# Reshaping a minibinder against the loops of hemocytin

The starting design was a helical minibinder of 66 residues, resting against the surface loops of the F5/8 type C domain of hemocytin from the silkworm Bombyx mori.

Target sequence: CSPDNYIDLVMGDEPLPDTAFSASSEFSEIFAPHNARLNRGPTNSGAGSWNPKVNNDKQYIQVELPRREPIYGVVLQGSPIFDQYVTSYEIMYGDDGNTFSTVDGPDGKPKIFRGPIDNTHPVKQMISPPIEAKVVRIRPLTWHDEISLRLEIIGC

Starting design: RERLERLDPRRLRRLRERYAPEYVEAALDQLEEVAERFGPDAEFDDVTLLEILVAYYAKKAERDRR

Here is the predicted structure of the unmutated complex.
């Protein structure tokens, strides 16, 4: 797949339904995982980001795609309202929601992806080689103030 | 606090029942400034933004106690 043909799997021509999103926890319904959509702001249904119940490195948000896709990257963004953003994270992936692999670095250990440096500007990270997955998880490792994110998934 | 007079009183009362008064008051103090960042075309009303701000202050206070 050439870069000119990359597509947005979350907010593309047919945005994913709210039911495609889930998480380890949510602070409240206002911060539910389905709010975590790249470049979206708050609405009458929520704050426009996912925030977990507690801020630790055991939390994750995940997205289930309608079908197995080649995944070329992810884009993370912080909160649309607060100076909160995830500064580093791991990516996990699978097909059935029960068994997951990690995206590993060249040393065979989980790759640590660098996130945003502020709450507003999205930061894209490519996955090379691409993975094949139906389910993608983001696991925050470090953050500024609180864990808060919006995301997109790059396919082809 | 001109926005307070425009808030739906039923929704405001429910919010005051759910959260400690100090968080609601802190959120009210910031409501106008934060709302202005999004302008008149925002996809949310002021009570919804207030709920988001109250939730933030409550979460921050819980973190600071630990």
């Amino acid at each position: 797949c050439s870069p000119d043909n990359y597509i947005d799997l979350v907010m593309g021509d047919e945005p994913l339904p709210d039911t495609a999103f889930s998480a380890s926890s949510e602070f409240s319904e206002i911060f539910a995982p389905h709010n975590a959509r790249l470049n979206r702001g708050p609405t009458n249904s929520g704050a426009g980001s996912w925030n977990p119940k507690v801020n630790n490195d055991k939390q994750y948000i995940q997205v289930e795609l309608p079908r197995r896709e080649p995944i070329y990257g992810v884009v993370l963004q912080g909160s649309p309202i607060f100076d909160q953003y995830v500064t580093s994270y791991e990516i996990m992936y699978g097909d059935d929601g029960n068994t997951f692999s990690t995206v590993d670095g060249p040393d065979g250990k989980p790759k640590i992806f660098r996130g945003p440096i502020d709450n507003t500007h999205p930061v894209k990270q490519m996955i090379s080689p691409p993975i094949e997955a139906k389910v993608v998880r983001i696991r925050p490792l470090t953050w500024h103030d609180e864990i808060s994110l919006r995301l997109e998934i790059i396919g082809c | 606090r001109e926005r307070l007079e425009r808030l739906d009183p039923r929704r405001l009362r429910r919010l005051r029942e759910r959260y400690a008064p100090e968080y609601v008051e802190a959120a009210l103090d910031q409501l106008e400034e934060v709302a202005e960042r999004f302008g008149p075309d925002a996809e949310f009303d002021d009570v919804t933004l207030l709920e988001i701000l109250v939730a933030y202050y409550a979460k921050k206070a819980e973190r600071d106690r630990r």

The binder's fourth helix supplied most of the contacts. Ile52 nestled among the target's Ile30, Ala47, Ile81 and Phe82, Leu53 and Tyr56 leaned on that same phenylalanine, and Lys59 and Arg63 formed salt bridges with target Glu146. Phe38, on the third helix, and the loop after it met the target's Arg40 to Asn44 stretch.

All structures and outcomes here came from computation, not from laboratory measurement. Each step made substitutions in the best design so far; residues are the binder's unless assigned to the target.

## The connecting loop and its flanking helices

Step 1, Glu43Gln/Ile52Trp, gave a far better predicted binder and was kept. The large indole stayed on target Ile30 but traded isoleucine's other partners for the target's Thr43 to Gly46 loop, while Gln30 and Val34 engaged target Ile81. Position 43 lost its salt bridge to target Arg40. Broader loop coverage may have helped, though the two substitutions came together.

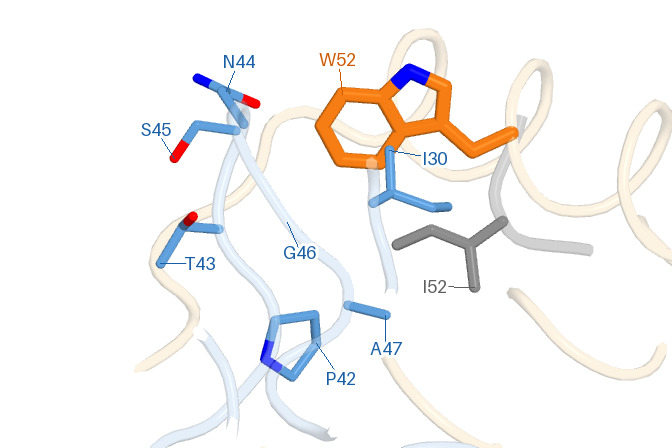
Ile52Trp beside target Ile30 and Pro42 to Ala47, with the old side chain gray, the new one orange and target residues blue. These views use one predicted model apiece and draw its polar contacts as dashes; a bond that most other predictions lack is treated as absent in the text.

With Phe44Ile/Lys59Trp in step 2, the modelled interface deteriorated sharply. Ile44 still touched target Pro42 and Thr43, but Trp59 lost lysine's hydrogen bond to the backbone of target Phe27, and Trp52 slipped off part of the target loop. Either loss could have mattered.

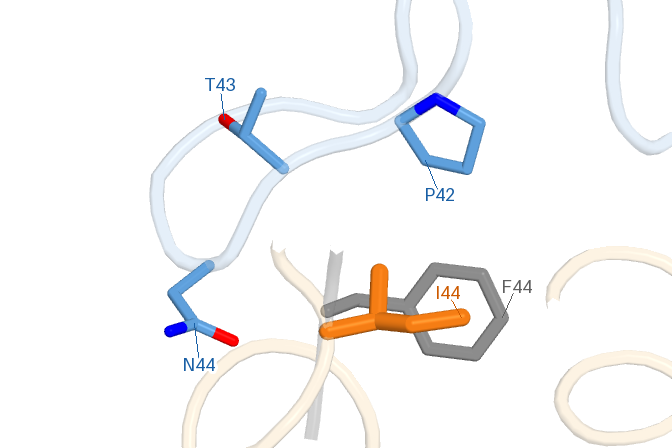
Phe44Ile next to target Pro42, Thr43 and Asn44.

Step 3 combined Phe38Leu/Phe44Tyr/Asp45Thr/Thr48Gln and produced a much poorer predicted binder. The original residues had lined the target's Gly41 to Asn44 stretch. The variant could not be placed reliably, leaving no new contacts to interpret.

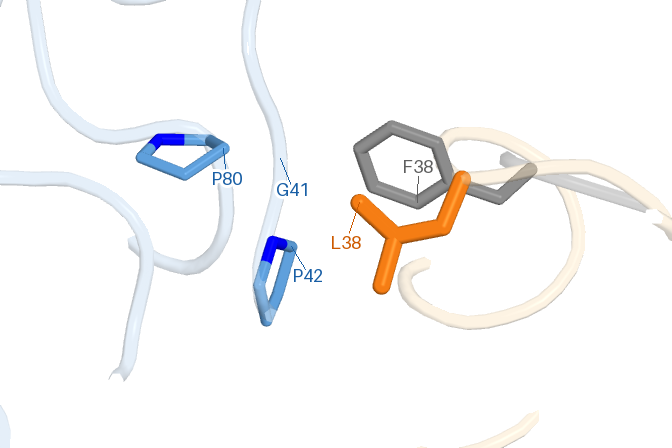
Phe38Leu with target Gly41, Pro42 and Pro80.

## The third helix and the target's Pro80 to Phe82 loop

Gln30Val, in step 4, left the modelled interface about as good as before and was not adopted. Valine still touched target Phe82, but could not reproduce glutamine's hydrogen bond to the backbone of target Ile81, suggesting that this bond was dispensable.

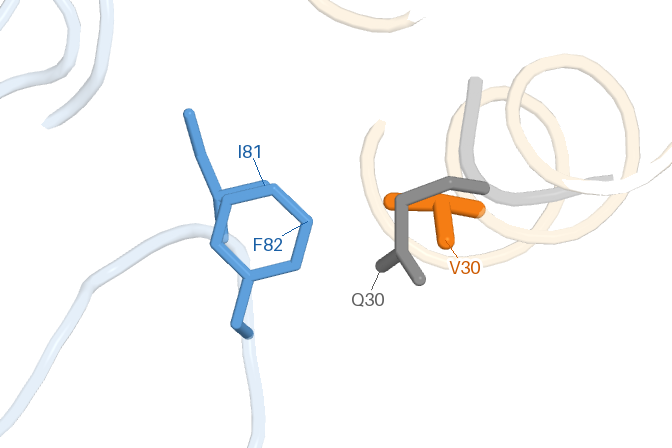
Gln30Val facing target Ile81 and Phe82.

In step 5, Val34Thr/Arg37Ile/Phe38Asn/Gln43Leu made a far poorer predicted binder. Thr34 only grazed target Ile81, Ile37 lost arginine's hydrogen bond to the backbone of target Pro80, and the aromatic ring over target Gly41 and Pro42 was gone. New hydrogen bonds, from Asn38 to target Pro80 and from the Leu43 backbone to target Asn44, apparently could not compensate.

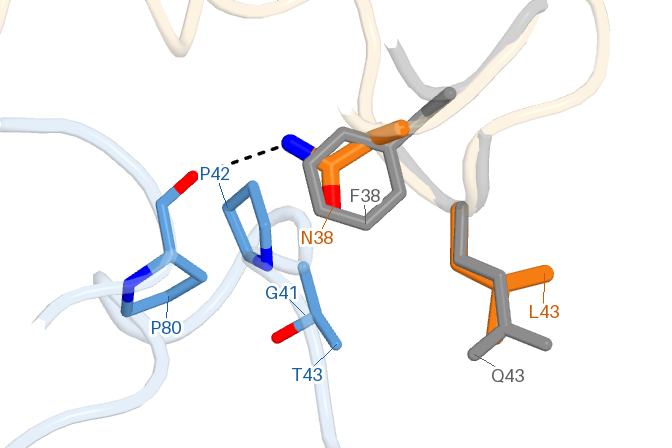
Phe38Asn/Gln43Leu near target Gly41, Pro42, Thr43 and Pro80.

Step 6 tried Gln30Lys, and the modelled interface improved, so lysine was carried forward. With its long hydrocarbon stem and terminal amine, it lay against target Ile81 and Phe82 and bonded to the former's backbone. Glutamine had done the same, so these contacts do not explain the gain.

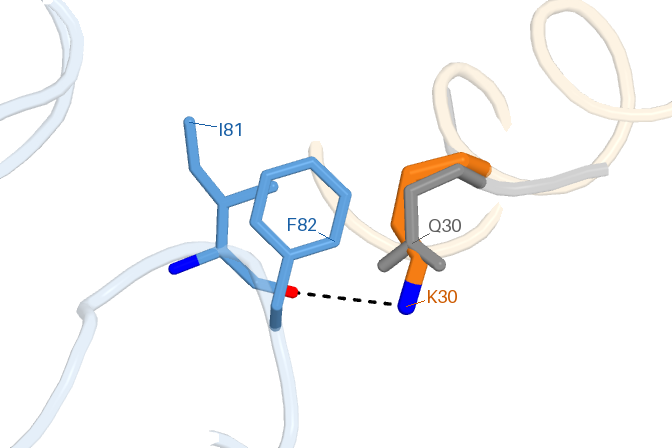
Gln30Lys alongside target Ile81 and Phe82.

## Position 52 and the target's Ile30

Phe38Ile/Trp52Met yielded a comparable predicted binder in step 7 and was set aside. In the best design so far, Trp52 now rested on target Ile30 and Ala47; flexible methionine kept the first and reached target Gly46. Ile38 preserved a nonpolar contact with target Pro42.

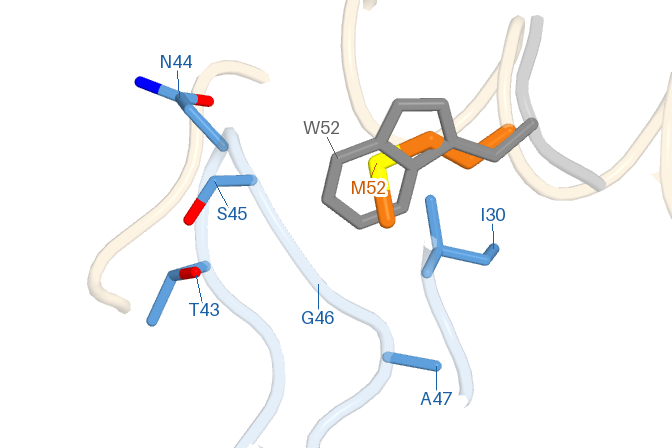
Trp52Met with target Ile30 and Thr43 to Ala47.

Step 8, Arg37Phe/Asp45Gln/Trp52Leu/Lys59Gln, made little difference to the modelled interface and was not kept. Hydrogen bonds to the target backbone at Pro80 and Phe27 disappeared, but Leu52 still met target Ile30. Gln45 retained the bond to target Asn44 made through its own backbone, which needs no particular side chain.

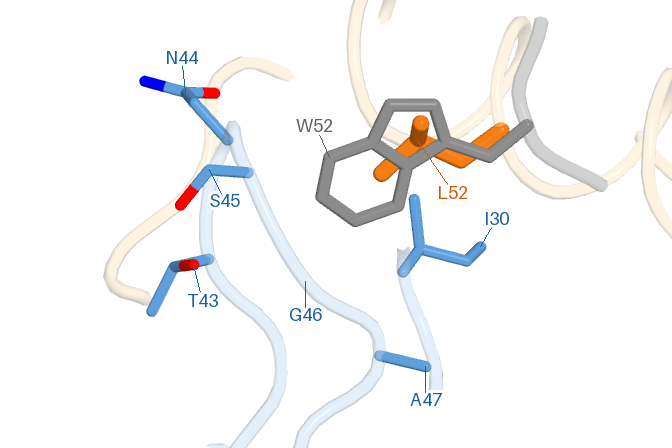
Trp52Leu near target Ile30 and Thr43 to Ala47.

Trp52Gln alone, in step 9, gave neither a better nor a poorer predicted binder, so tryptophan stayed. Glutamine touched target Ile30 and hydrogen-bonded to the backbone of target Asn44, perhaps making up for its smaller surface.

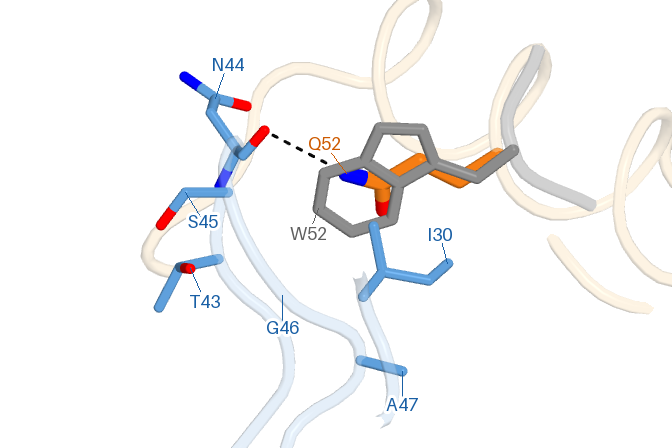
Trp52Gln beside target Ile30 and the loop around target Asn44.

The modelled interface held level with Gln43Glu/Trp52Gln in step 10, and the pair was not retained. Gln52 repeated its contacts, while Glu43 exchanged a backbone hydrogen bond with target Asn44 for a salt bridge with target Arg40. The charge pair brought no evident net benefit.

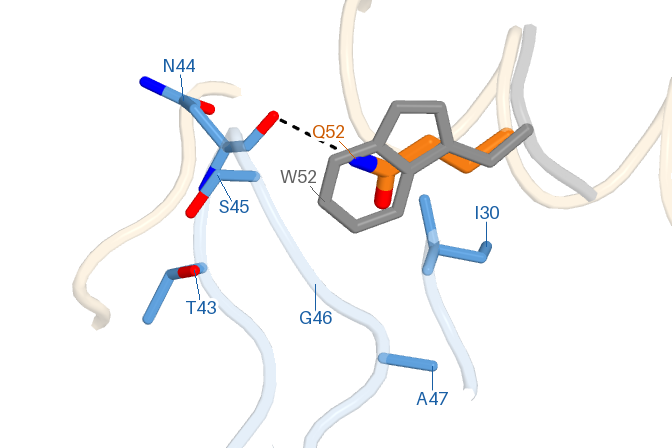
Trp52Gln with target Ile30, Thr43, Asn44 and their neighbors.

Step 11 introduced Thr48His/Trp52Gly, a much poorer predicted binder. Position 48 shifted from target Asn44 to target Ser45, Gly52 scarcely reached target Ile30, and Asp45 lost its backbone bond to target Asn44. Glycine removes packing and tends to destabilize helices, a plausible cause, although histidine may share the blame.

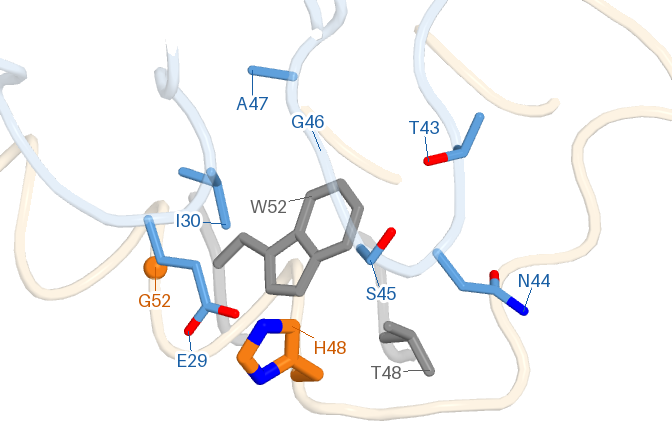
Thr48His/Trp52Gly near target Glu29, Ile30 and Thr43 to Ala47.

## Around the target's Phe82 and Asn44

After Ala20Pro/Lys30Arg/Gln43Glu/Leu53Ile in step 12, the modelled interface deteriorated. Arg30 kept the hydrogen bond to target Ile81 but no longer packed against it, whereas Ile53 gained that contact. Thr48 left target Asn44, and Pro20 had no lasting target contact. No single cause stood out.

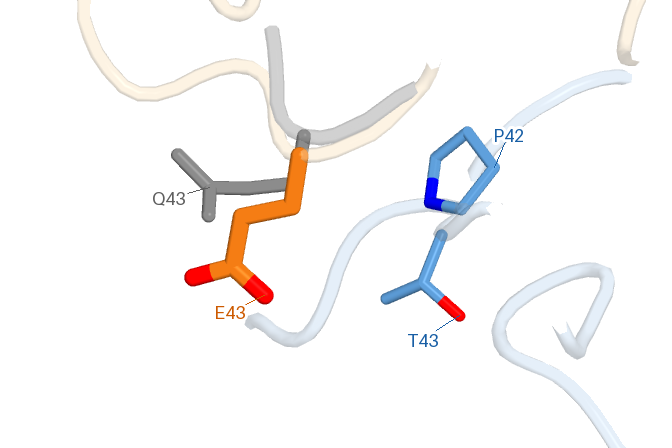
Gln43Glu next to target Pro42 and Thr43.

Step 13, Lys30Gln/Gln43Glu, resulted in a poorer predicted binder. Gln30 lost lysine's packing on target Ile81, and Glu43 lost the backbone bond to target Asn44. Together with step 6, this suggested that lysine suited position 30 better than glutamine.

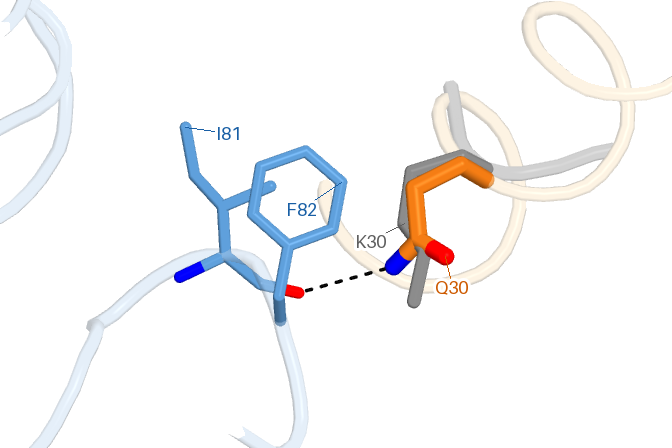
Lys30Gln facing target Ile81 and Phe82.

Phe38Tyr/Leu53Trp caused the modelled interface to deteriorate greatly in step 14. Tyr38 added a hydrogen bond to the backbone of target Pro80, and Trp53 spread beyond target Phe82 onto the target's Ile30, Ala47 and Ile81. However, Gln43, Thr48 and Lys60 all lost packing, so the extra bulk may have disturbed the fit elsewhere.

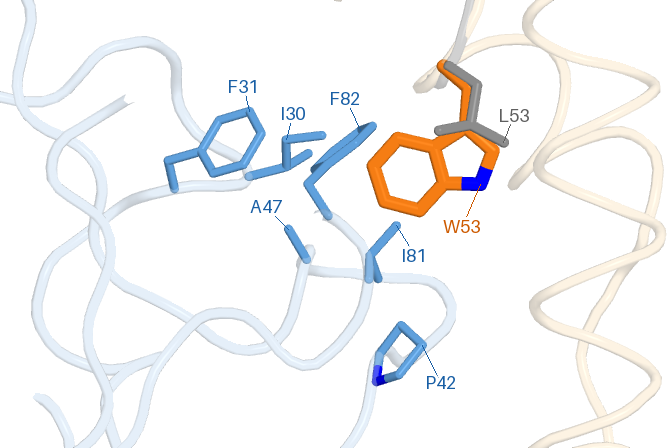
Leu53Trp among target Ile30, Phe31, Pro42, Ala47, Ile81 and Phe82.

Step 15 brought Gln43Glu/Val47Met/Thr48Ile/Trp52Gln, a better predicted binder that became the best design so far. Gln52 again met target Ile30 and the backbone of target Asn44, while Glu43 only brushed the target. Those two substitutions had been neutral in step 10, which points to Val47Met/Thr48Ile. Ile48 offered target Asn44 a larger nonpolar surface than threonine had, making it the likelier contributor, although Met47, with no stable target contact, could have acted indirectly.

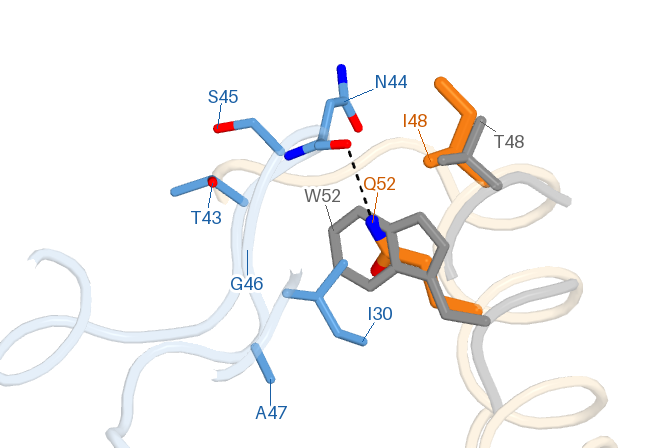
Thr48Ile/Trp52Gln beside target Ile30 and Thr43 to Ala47.

## Along the fourth helix

Lys60Leu, in step 16, was a similar predicted binder and was not taken forward. A salt bridge with target Glu146 gave way to nonpolar contact with target Phe27, apparently an even trade.

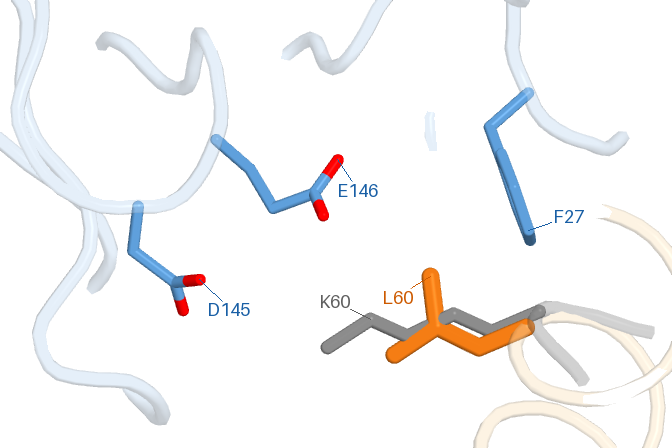
Lys60Leu with target Phe27, Asp145 and Glu146.

In step 17, Phe38Ile/Gln52Thr/Leu53Trp/Tyr56Trp gave a far poorer predicted binder, with no dependable placement on the target. Tyr56 had fitted among the target's Phe27, Phe31 and Phe82 and hydrogen-bonded to target Gln84. Two tryptophans may have overcrowded this aromatic patch, but no reliable contacts could confirm that.

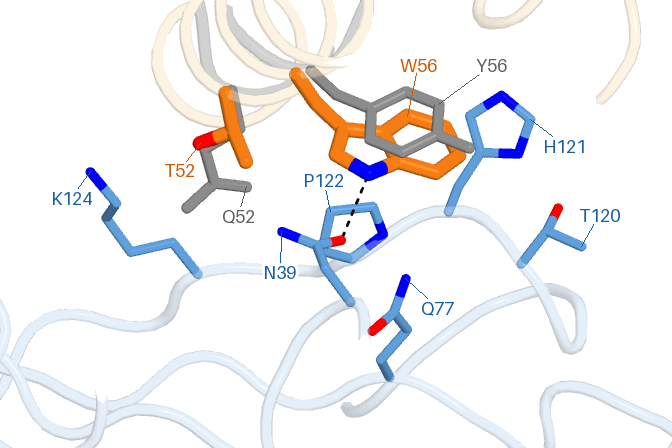
Gln52Thr/Tyr56Trp, with the old binder laid onto the new pose, near target Asn39, Gln77, Thr120 to Pro122 and Lys124.

With Lys30Ala/Glu33Arg/Ile48Thr/Gln52Tyr in step 18, the modelled interface deteriorated. Short Ala30 no longer reached target Ile81 and Phe82, Thr48 presented a smaller side chain to target Asn44, and Arg33 remained peripheral. Tyr52 bonded to the target backbone at Thr43 and Gly46, seemingly too little to offset the losses.

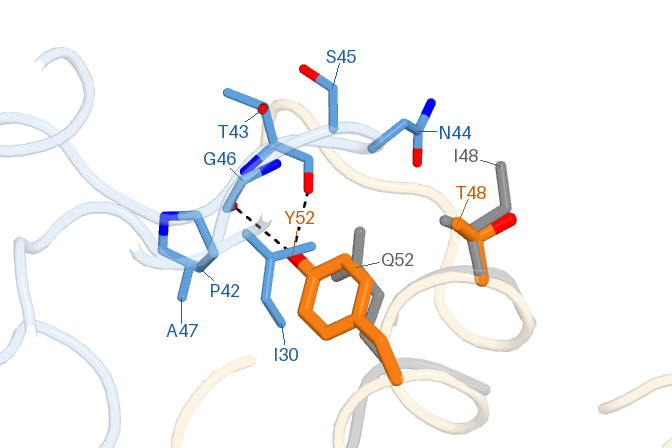
Ile48Thr/Gln52Tyr near target Ile30 and Pro42 to Ala47.

## The interface as a whole

The best design overall came from step 15. It differed from the start by Gln30Lys/Val47Met/Thr48Ile/Ile52Gln and was a far better predicted binder, with a confidently modelled interface.

Final design: RERLERLDPRRLRRLRERYAPEYVEAALDKLEEVAERFGPDAEFDDMILLEQLVAYYAKKAERDRR

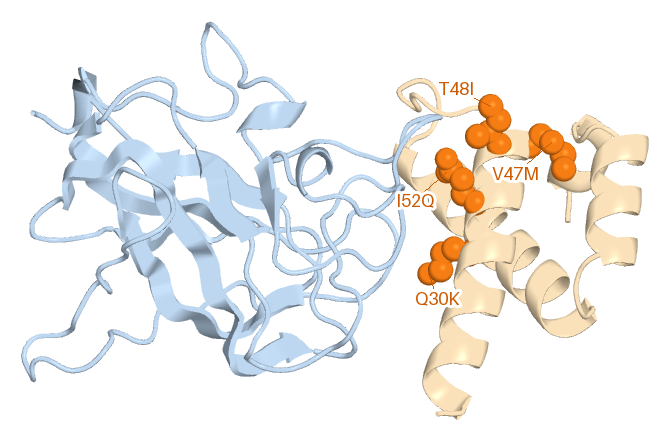
The whole final complex, with the target pale blue, the binder pale orange and side chains that differ from the start as orange spheres.

The predictions favor a binder that covers the target's exposed nonpolar residues while hydrogen-bonding to its loop backbones. Lys30 and Val34 covered target Ile81; Leu53, Tyr56 and Tyr57 surrounded target Phe82; and Phe38 and Phe44 supplied nonpolar surface for target Pro42. Around target Asn44, the favored arrangement paired the backbone of Asp45 with nonpolar Ile48, introduced alongside Met47. Position 52 appeared to need a side chain that reaches target Ile30, with tryptophan, methionine, leucine and glutamine all serving. Basic Lys60 and Arg63 complemented target Glu146, though the lysine was replaceable.

The predictions argue against glycine at 52, tryptophan at 53 or 56, and wholesale replacement of the residues facing the target's Gly41 to Asn44 loop, with the caveat that each was seen only in combined substitutions.